# Designing a helical binder against a Jeongeupia DUF2190 family protein

The target is a DUF2190 family protein from the bacterium Jeongeupia, and the binder is a 67-residue helical minibinder. The structures and every effect on binding described here are a prediction model's reasonable guesses; nothing was measured.

Target sequence: MLNYVQQGDSLTVTAVADTLSGDPILVGHLFGVATHDAPAGQPLTIKTSGVFDLPKLSADEVTVGGPLYFDAAKHVLTGTKPADASTAPFVAVATVAAGNNTGSVRVRLNGVAI

Starting binder sequence: YSPSLLRRRRRFRRIFRRRLRRNPGLSWQELRQLLAENGEYTPEDWDNFWEYRELFIEVKRQVRREQ

Computed backbone of the complex, before any changes:
């Protein structure tokens, strides 16, 4: 295959802000988790696949397989489908149920934000 | 900025400064986990995750400059 480049599980983007390892990162329709700390303007490698514990709005409840949307203003996941998908795209699904009064949720990344 | 958020931020600033002076190599994830285990970072604090993450970065810079 002359057009094969790489697996695509990990992608390198330009950090738009000072980034800490483990941060949720949204770049257009790409969603991933930062694999390292990076200053703004420097290369940043994000994981676009896999299972991660990510911040969730504490009052939201999700079941296994439930959708999670990324609230870009708060930089946390919400289980509540937004009225406008562009403001909180669908980025992951829960692998473990998470109830009210929990602030972290275990998710499998979609790889693509829709 | 609500008054309760400002009080919570002041409390976290003191905690972050103390922990980072003792262990400057602590990551945000490590420190947050320690505080959660001690009951100092509650599920509701996750609603303001980004605010406290920004505060961690600020305090880490301040502590680094002092050393």
């Amino acid at each position: 295959m002359l057009n094969y480049v790489q697996q695509g599980d990990s992608l390198t983007v330009t950090a738009v802000a000072d980034t800490l390892s483990g941060d949720p990162i949204l770049v257009g329709h790409l969603f991933g988790v930062a694999t390292h700390d990076a200053p703004a303007g420097q290369p940043l490698t994000i994981k676009t696949s896999g299972v991660f514990d990510l911040p969730k709005l504490s009052a939201d409840e999700v079941t296994v397989g439930g959708p999670l949307y990324f609230d870009a203003a708060k930089h946390v996941l919400t289980g509540t489908k937004p009225a406008d998908a562009s403001t909180a795209p669908f980025v992951a699904v829960a692998t473990v149920a998470a109830g009210n009064n929990t602030g972290s949720v275990r998710v499998r990344l979609n790889g693509v934000a829709i | 900025y609500s008054p309760s958020l400002l009080r919570r931020r002041r409390r976290f600033r003191r905690i972050f400064r103390r922990r980072l002076r003792r262990n400057p190599g602590l990551s945000w994830q490590e420190l947050r986990q320690l505080l959660a285990e001690n009951g100092e970072y509650t599920p509701e604090d996750w609603d303001n995750f980004w605010e406290y993450r920004e505060l961690f970065i600020e305090v880490k810079r301040q502590v680094r400059r002092e050393q």

The site on the target combined exposed strands with neighboring loops. It offered small greasy patches at Leu20, Pro55 and Val76, acidic residues at Asp18 and Asp23, and a polar loop around Ser58. The binder met it mostly with its third helix. Near the start of that helix, Pro43 and Trp46 lay against the target's 101–104 loop, with Trp46 also reaching Pro55, while Asp47 hydrogen-bonded to Ser58. Phe49 covered Pro55 and Val76, and Trp50 sat against His75. Further along, Arg53 and Arg61 paired with target acids, and Phe56 and Ile57 covered Leu20, helped by Trp28 from helix 2.

Each variant below was compared with the parent, meaning the best design up to that point.

## 1. Gln29Tyr + Asp47Val

Once the Gln29Tyr + Asp47Val variant is considered, binding of the binder to the target is expected to decrease greatly relative to the parent, which was kept. In the parent, Gln29 on helix 2 only brushed the target's Ser21 and Gly22. Asp47 on helix 3 did more, hydrogen-bonding to both the side chain and the backbone of Ser58. The model could not place this variant reliably, so its new contacts cannot be read. Valine cannot make a side-chain hydrogen bond, which may explain the drop, though the tyrosine could have contributed.

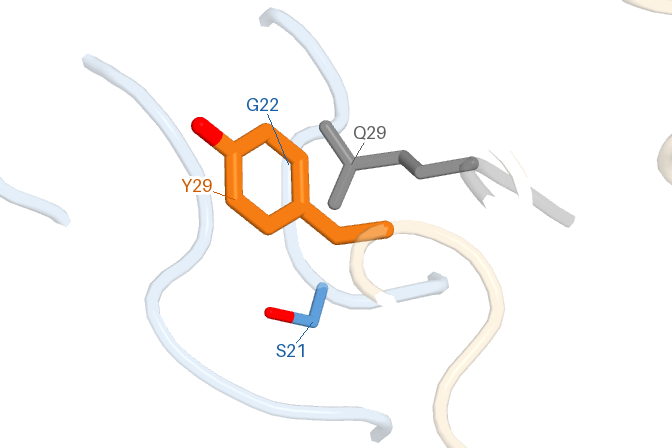
Close-up of Gln29Tyr near target Ser21 and Gly22, with the old side chain in gray, the new one in orange and the target's residues in blue. These views use one predicted model apiece and draw its polar contacts as dashes; a bond that most other predictions lack is treated as absent in the text.

## 2. Arg53Trp

Here's my read on Arg53Trp: probably a large loss in predicted affinity, so the parent stayed. Arg53, midway along helix 3, had three roles in the parent: a hydrogen bond to the backbone of the target's Asp18, contact with Leu20, and a salt bridge with Asp23. The variant had no trustworthy placement on the target. Tryptophan is large and aromatic but carries no positive charge, so the likely reason is that it could not answer Asp23.

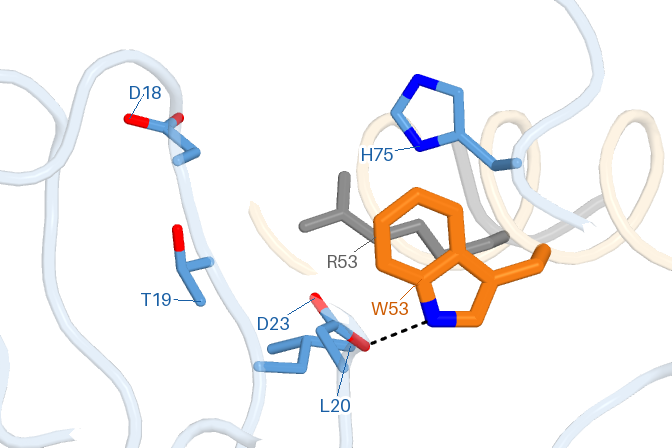
Close-up of Arg53Trp with target Asp18, Thr19, Leu20, Asp23 and His75.

## 3. Pro43Leu + Asp47Asn

Predicted binding to the target after Pro43Leu + Asp47Asn: much reduced, tentatively. The parent was retained. Pro43, at the start of helix 3, had rested against the target's Asn101 and Thr102, while Asp47 held Ser58 through its hydrogen bonds. Again the model gave no dependable placement. Asparagine is close to aspartate in size and still polar, but it lacks the negative charge, which may matter here. Because Pro43 changed too, the loss cannot be assigned to either position.

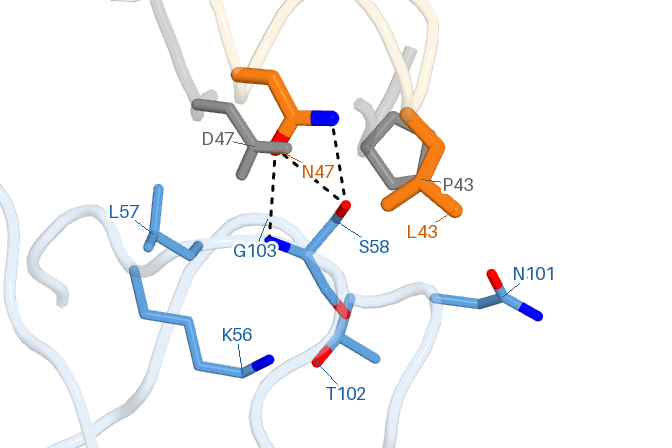
Close-up of Pro43Leu and Asp47Asn with target Lys56, Leu57, Ser58, Asn101, Thr102 and Gly103.

## 4. Asp47Leu

According to the prediction, the Asp47Leu variant binds the target far worse than the parent, which was not replaced. This was a single change, so the loss belongs to position 47. The parent's aspartate made hydrogen bonds to Ser58, both side chain and backbone; the variant could not be placed with any confidence. Leucine is nonpolar and can offer Ser58 no hydrogen bond, a probable reason for the result.

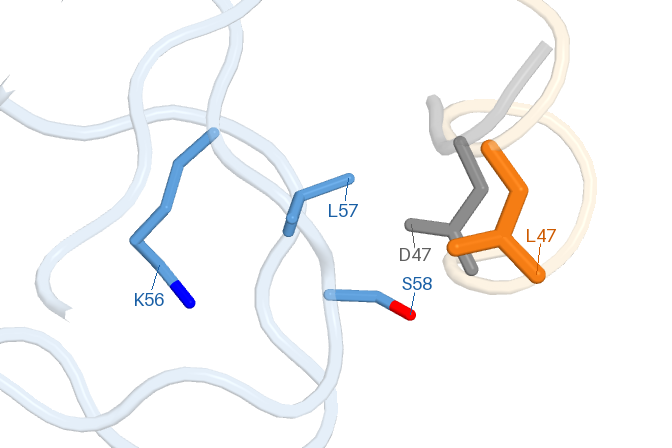
Close-up of Asp47Leu, with the variant laid onto the earlier design's pose, and target Lys56, Leu57 and Ser58.

## 5. Glu44Tyr + Ile57Ala

Once the Glu44Tyr + Ile57Ala variant is considered, binding of the binder to the target is expected to fall far below that of the parent, which remained in place. Glu44, near the start of helix 3, had made only marginal contact with Ser58, and Tyr44 made none that lasted. Ile57 had covered the target's Leu20; Ala57 just grazed it. Elsewhere, Pro43 lost Asn101 and Thr102, and Trp46 lost Pro55, while Gln29 gained a hydrogen bond to the backbone of Gly22. Alanine's smaller side chain probably left Leu20 poorly covered, but the two changes were not separated.

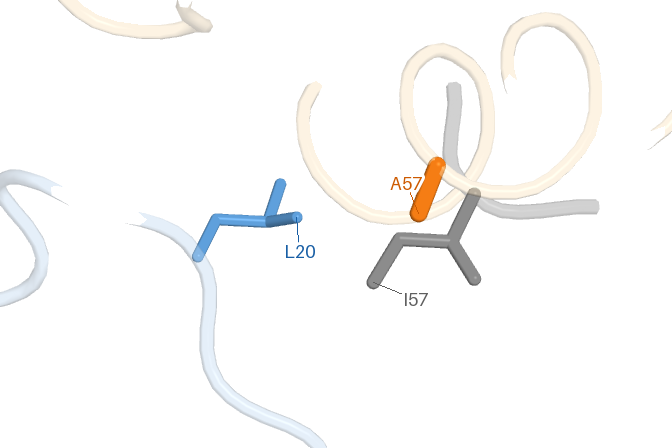
Close-up of Ile57Ala with target Leu20.

## 6. Glu44Leu + Arg53Lys

Here's my read on Glu44Leu + Arg53Lys: probably no real difference in predicted affinity, and the parent was kept. Leu44 touched Ser58 as lightly as Glu44 had. Lys53 preserved the arginine's contacts: the hydrogen bond to the backbone of Asp18, the contact with Leu20 and the salt bridge with Asp23. Lysine is also long and positively charged, which plausibly explains why it could stand in for arginine.

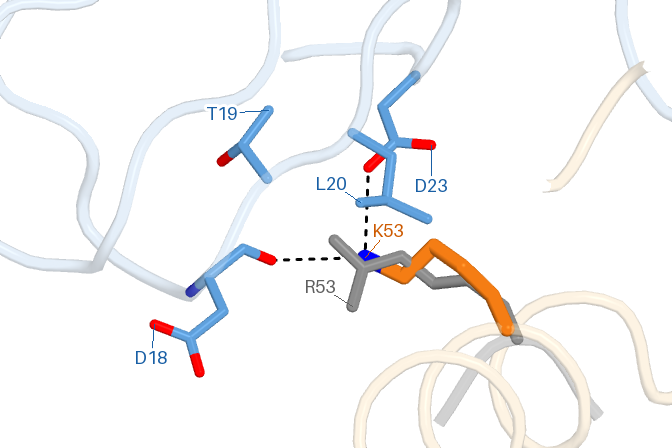
Close-up of Arg53Lys with target Asp18, Thr19, Leu20 and Asp23.

## 7. Phe49Ile + Lys60Arg

Predicted binding to the target after Phe49Ile + Lys60Arg: improved, tentatively. This variant became the new parent, carrying both changes forward. Phe49, in the middle of the interface, had touched Pro55 and Val76; Ile49 kept only Pro55. Lys60, late in helix 3, had no lasting contact with the target, whereas Arg60 formed a salt bridge with Asp37. Pro43 gained a hydrogen bond from its backbone to Ser58 but lost Thr102, and Trp46 lost Pro55 and Ser104. The new charge pair is a plausible source of the gain, but the share owed to each change is unknown.

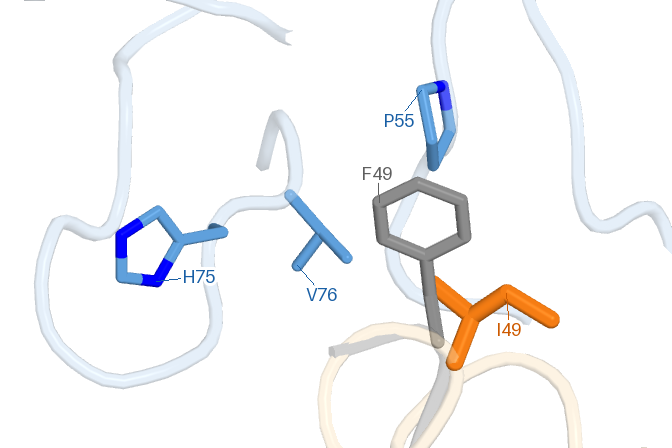
Close-up of Phe49Ile with target Pro55, His75 and Val76.

## 8. Ile57Glu

According to the prediction, the Ile57Glu variant binds the target far worse than the parent, which therefore stood. Ile57 had lain against Leu20, and the model found no reliable arrangement for the glutamate variant. The probable reason is polarity: a charged side chain is a poor partner for a greasy leucine. As a single change, this ties the loss directly to position 57.

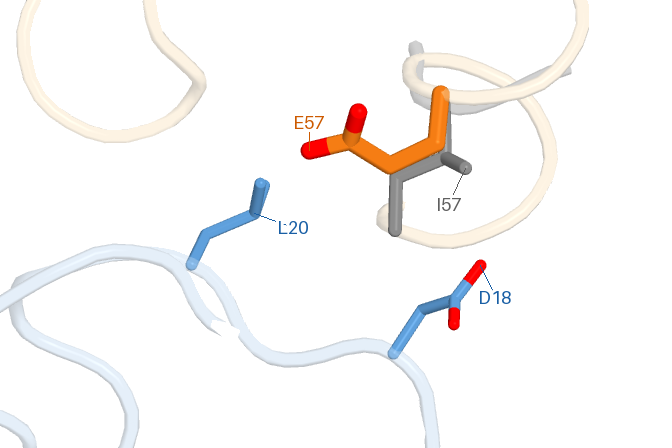
Close-up of Ile57Glu, with the variant laid onto the earlier design's pose, and target Asp18 and Leu20.

## 9. Ile57Val + Arg61Glu

Once the Ile57Val + Arg61Glu variant is considered, binding of the binder to the target is expected to stay level with the parent, which was retained. Val57 still covered Leu20, as a slightly smaller greasy side chain might. Arg61, near the end of helix 3, had formed a salt bridge with Asp18; Glu61 made no lasting contact. Losing that pair, and putting a negative charge in its place, would ordinarily look harmful. The contacts do not explain why the prediction held level.

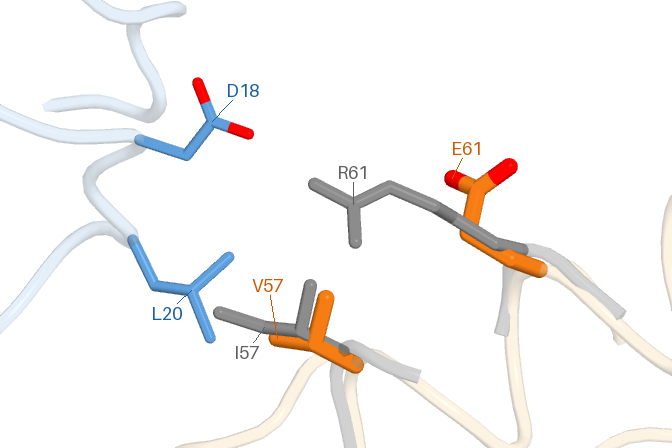
Close-up of Ile57Val and Arg61Glu with target Asp18 and Leu20.

## 10. Tyr41Leu

Here's my read on Tyr41Leu: probably a gain in predicted affinity. The change was carried forward, joining Ile49 and Arg60 in the new parent. Position 41 lies in the loop before helix 3, and neither the tyrosine nor the leucine held any steady contact with the target. The one recorded difference at the interface was that Trp46 regained contact with Pro55. Whether that accounts for the gain is unclear, and the contacts offer no direct explanation for the change itself.

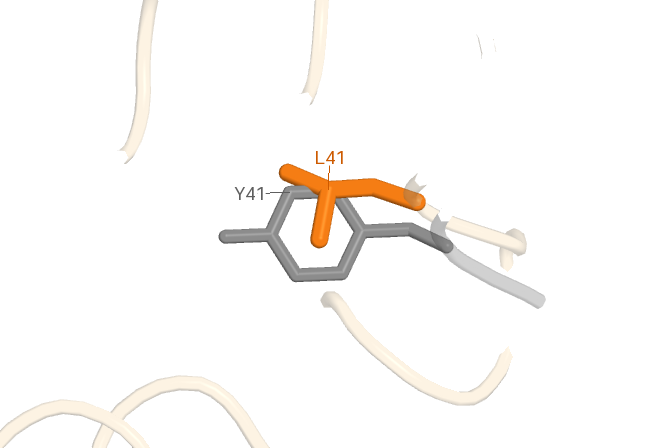
Close-up of Tyr41Leu, with no target residue close enough to be drawn.

## 11. Arg61Lys

Predicted binding to the target after Arg61Lys: unchanged, tentatively. The parent stayed. Arg61 had a salt bridge with the target's Asp18, and Lys61 kept it. Both side chains are positively charged, which likely explains the even result.

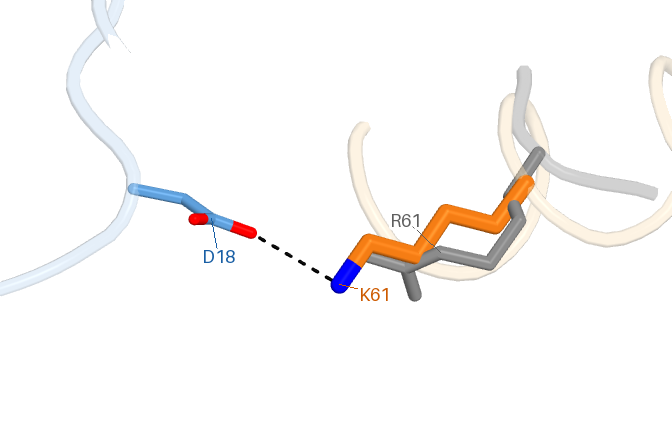
Close-up of Arg61Lys with target Asp18.

## 12. Asn48Asp

According to the prediction, the Asn48Asp variant binds the target no differently from the parent, which was not replaced. Asn48, on helix 3, had only skimmed the target's Lys74, while Asp48 formed a salt bridge with it. Opposite charges explain the new contact, but not why it brought no predicted benefit.

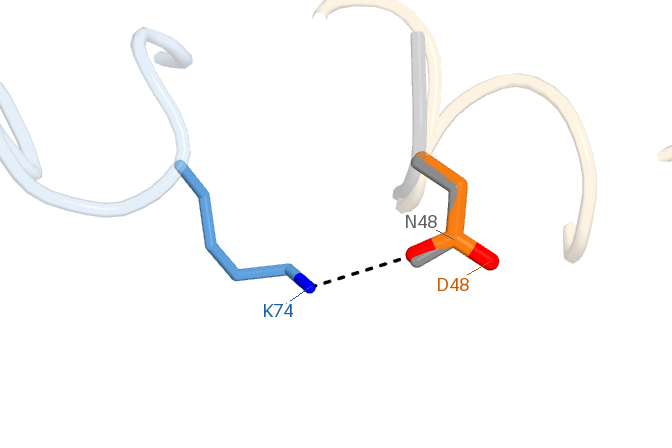
Close-up of Asn48Asp with target Lys74.

## 13. Asn48Asp + Arg61Lys

Once the Asn48Asp + Arg61Lys variant is considered, binding of the binder to the target is expected to stay level with the parent, so neither change was carried forward. Asp48 again paired with Lys74, and Lys61 again held Asp18. The combination behaved as the two single changes had, with no sign that they reinforced each other.

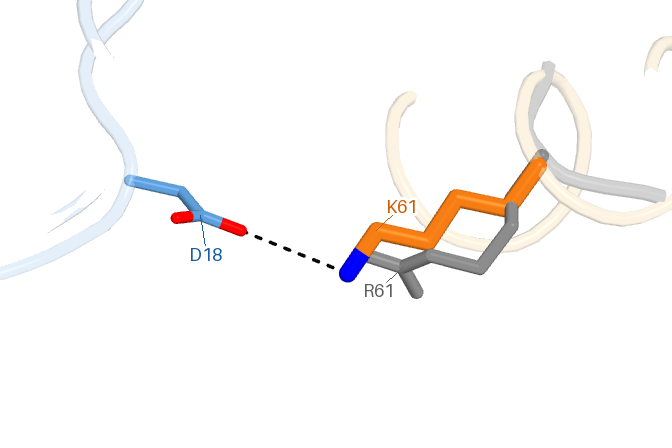
Close-up of Arg61Lys with target Asp18.

## 14. Glu44Ala

Here's my read on Glu44Ala: probably no real difference in predicted affinity, and the parent was kept. Glu44 had been at the margin of the interface, with slight contact to Ser58, and Ala44 had no lasting contact at all. With so little there to lose, a level result is unsurprising.

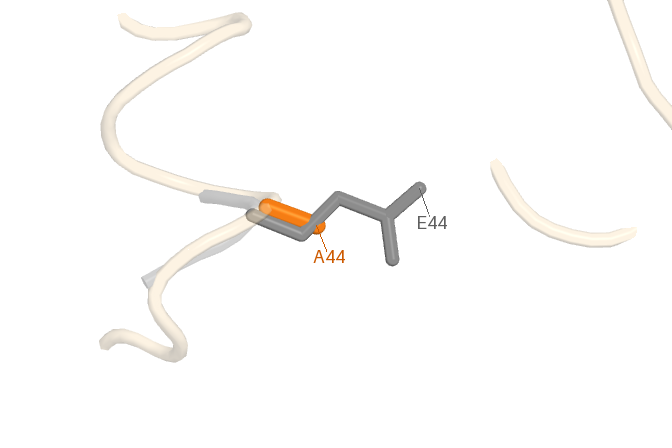
Close-up of Glu44Ala, with no target residue close enough to be drawn.

## 15. Pro43Ala + Asp47Glu

Predicted binding to the target after Pro43Ala + Asp47Glu: much reduced, tentatively. The parent remained. In it, Asp47 touched Leu57, hydrogen-bonded to the side chain and backbone of Ser58, and made a backbone hydrogen bond to Lys74. Glu47 kept Leu57 and gained a salt bridge with Lys74, but lost Ser58. Ala43 lost Asn101 and the backbone hydrogen bond to Ser58, retaining only slight contact there. Ile49 also came away from Pro55, while Arg53 gained contact with Asp23. Glutamate has aspartate's charge but is longer, so size may matter at 47; the change at 43 leaves that unsettled.

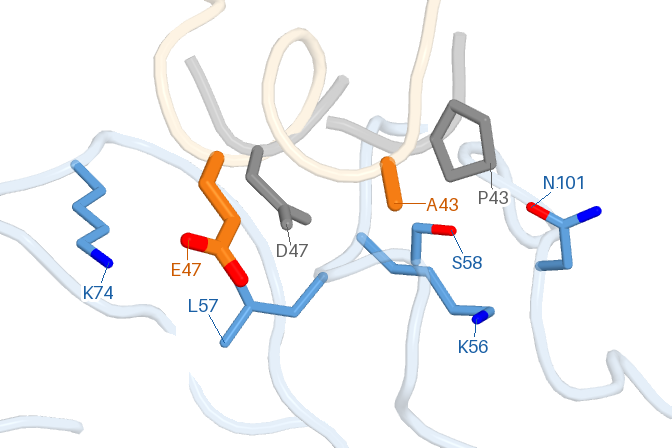
Close-up of Asp47Glu and Pro43Ala with target Lys56, Leu57, Ser58, Lys74 and Asn101.

## 16. Ile57Val

According to the prediction, the Ile57Val variant binds the target no differently from the parent, which stayed as it was. Val57 covered Leu20 just as Ile57 had. Both are greasy, branched side chains of similar size, which probably makes them interchangeable here.

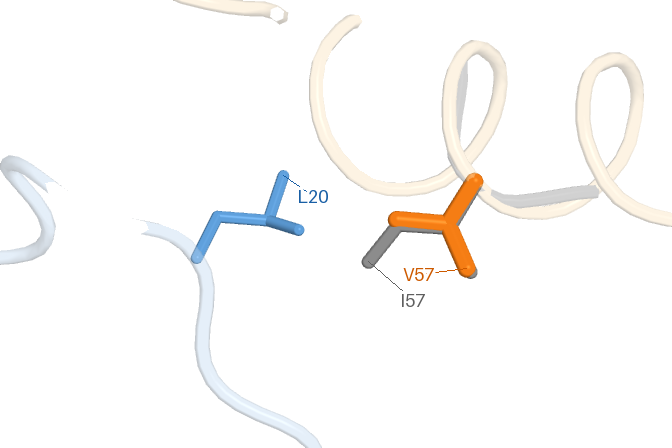
Close-up of Ile57Val with target Leu20.

## The final design and what this target wants

The overall best was the variant reached at Tyr41Leu, which carries Tyr41Leu, Phe49Ile and Lys60Arg. It was predicted to bind far better than the starting design, with a confidently modelled interface.

Final binder sequence: YSPSLLRRRRRFRRIFRRRLRRNPGLSWQELRQLLAENGELTPEDWDNIWEYRELFIEVRRQVRREQ

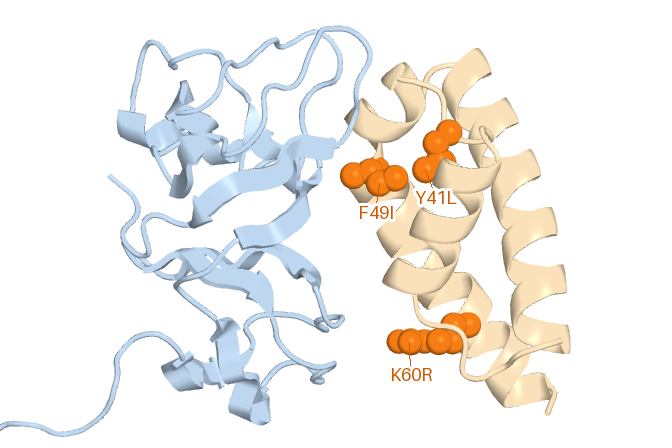
The whole final complex, with the target in pale blue, the binder in pale orange and the side chains that differ from the start as orange spheres.

The predictions favor a third helix that meets the target's polar loop at one end and its greasy and acidic patches further along. At position 47, they favor aspartate facing Ser58. Leucine alone was predicted to be very costly, and valine, asparagine and glutamate each appeared in much weaker variants, though always beside another change.

Position 53 calls for a long, positive side chain to meet Asp18 and Asp23. Arginine served, lysine appeared to serve equally well alongside Glu44Leu, and tryptophan should be avoided. Position 57 wants a greasy side chain over Leu20: isoleucine or valine, not glutamate. Alanine also looks risky, though it was tried only with Glu44Tyr.

Isoleucine at 49 and arginine at 60 are favored as a pair, with Arg60 reaching Asp37. Leucine at 41 is favored for reasons the contacts leave open. Pro43 is best kept for now, since both replacements coincided with changes at 47.

Other positions looked tolerant. Lysine or even glutamate at 61, aspartate at 48 and alanine at 44 made little predicted difference, so a new salt bridge is not a sure gain. Trp28, Trp46, Trp50 and Phe56 also line the modelled interface, but they were never varied, so their importance remains untested.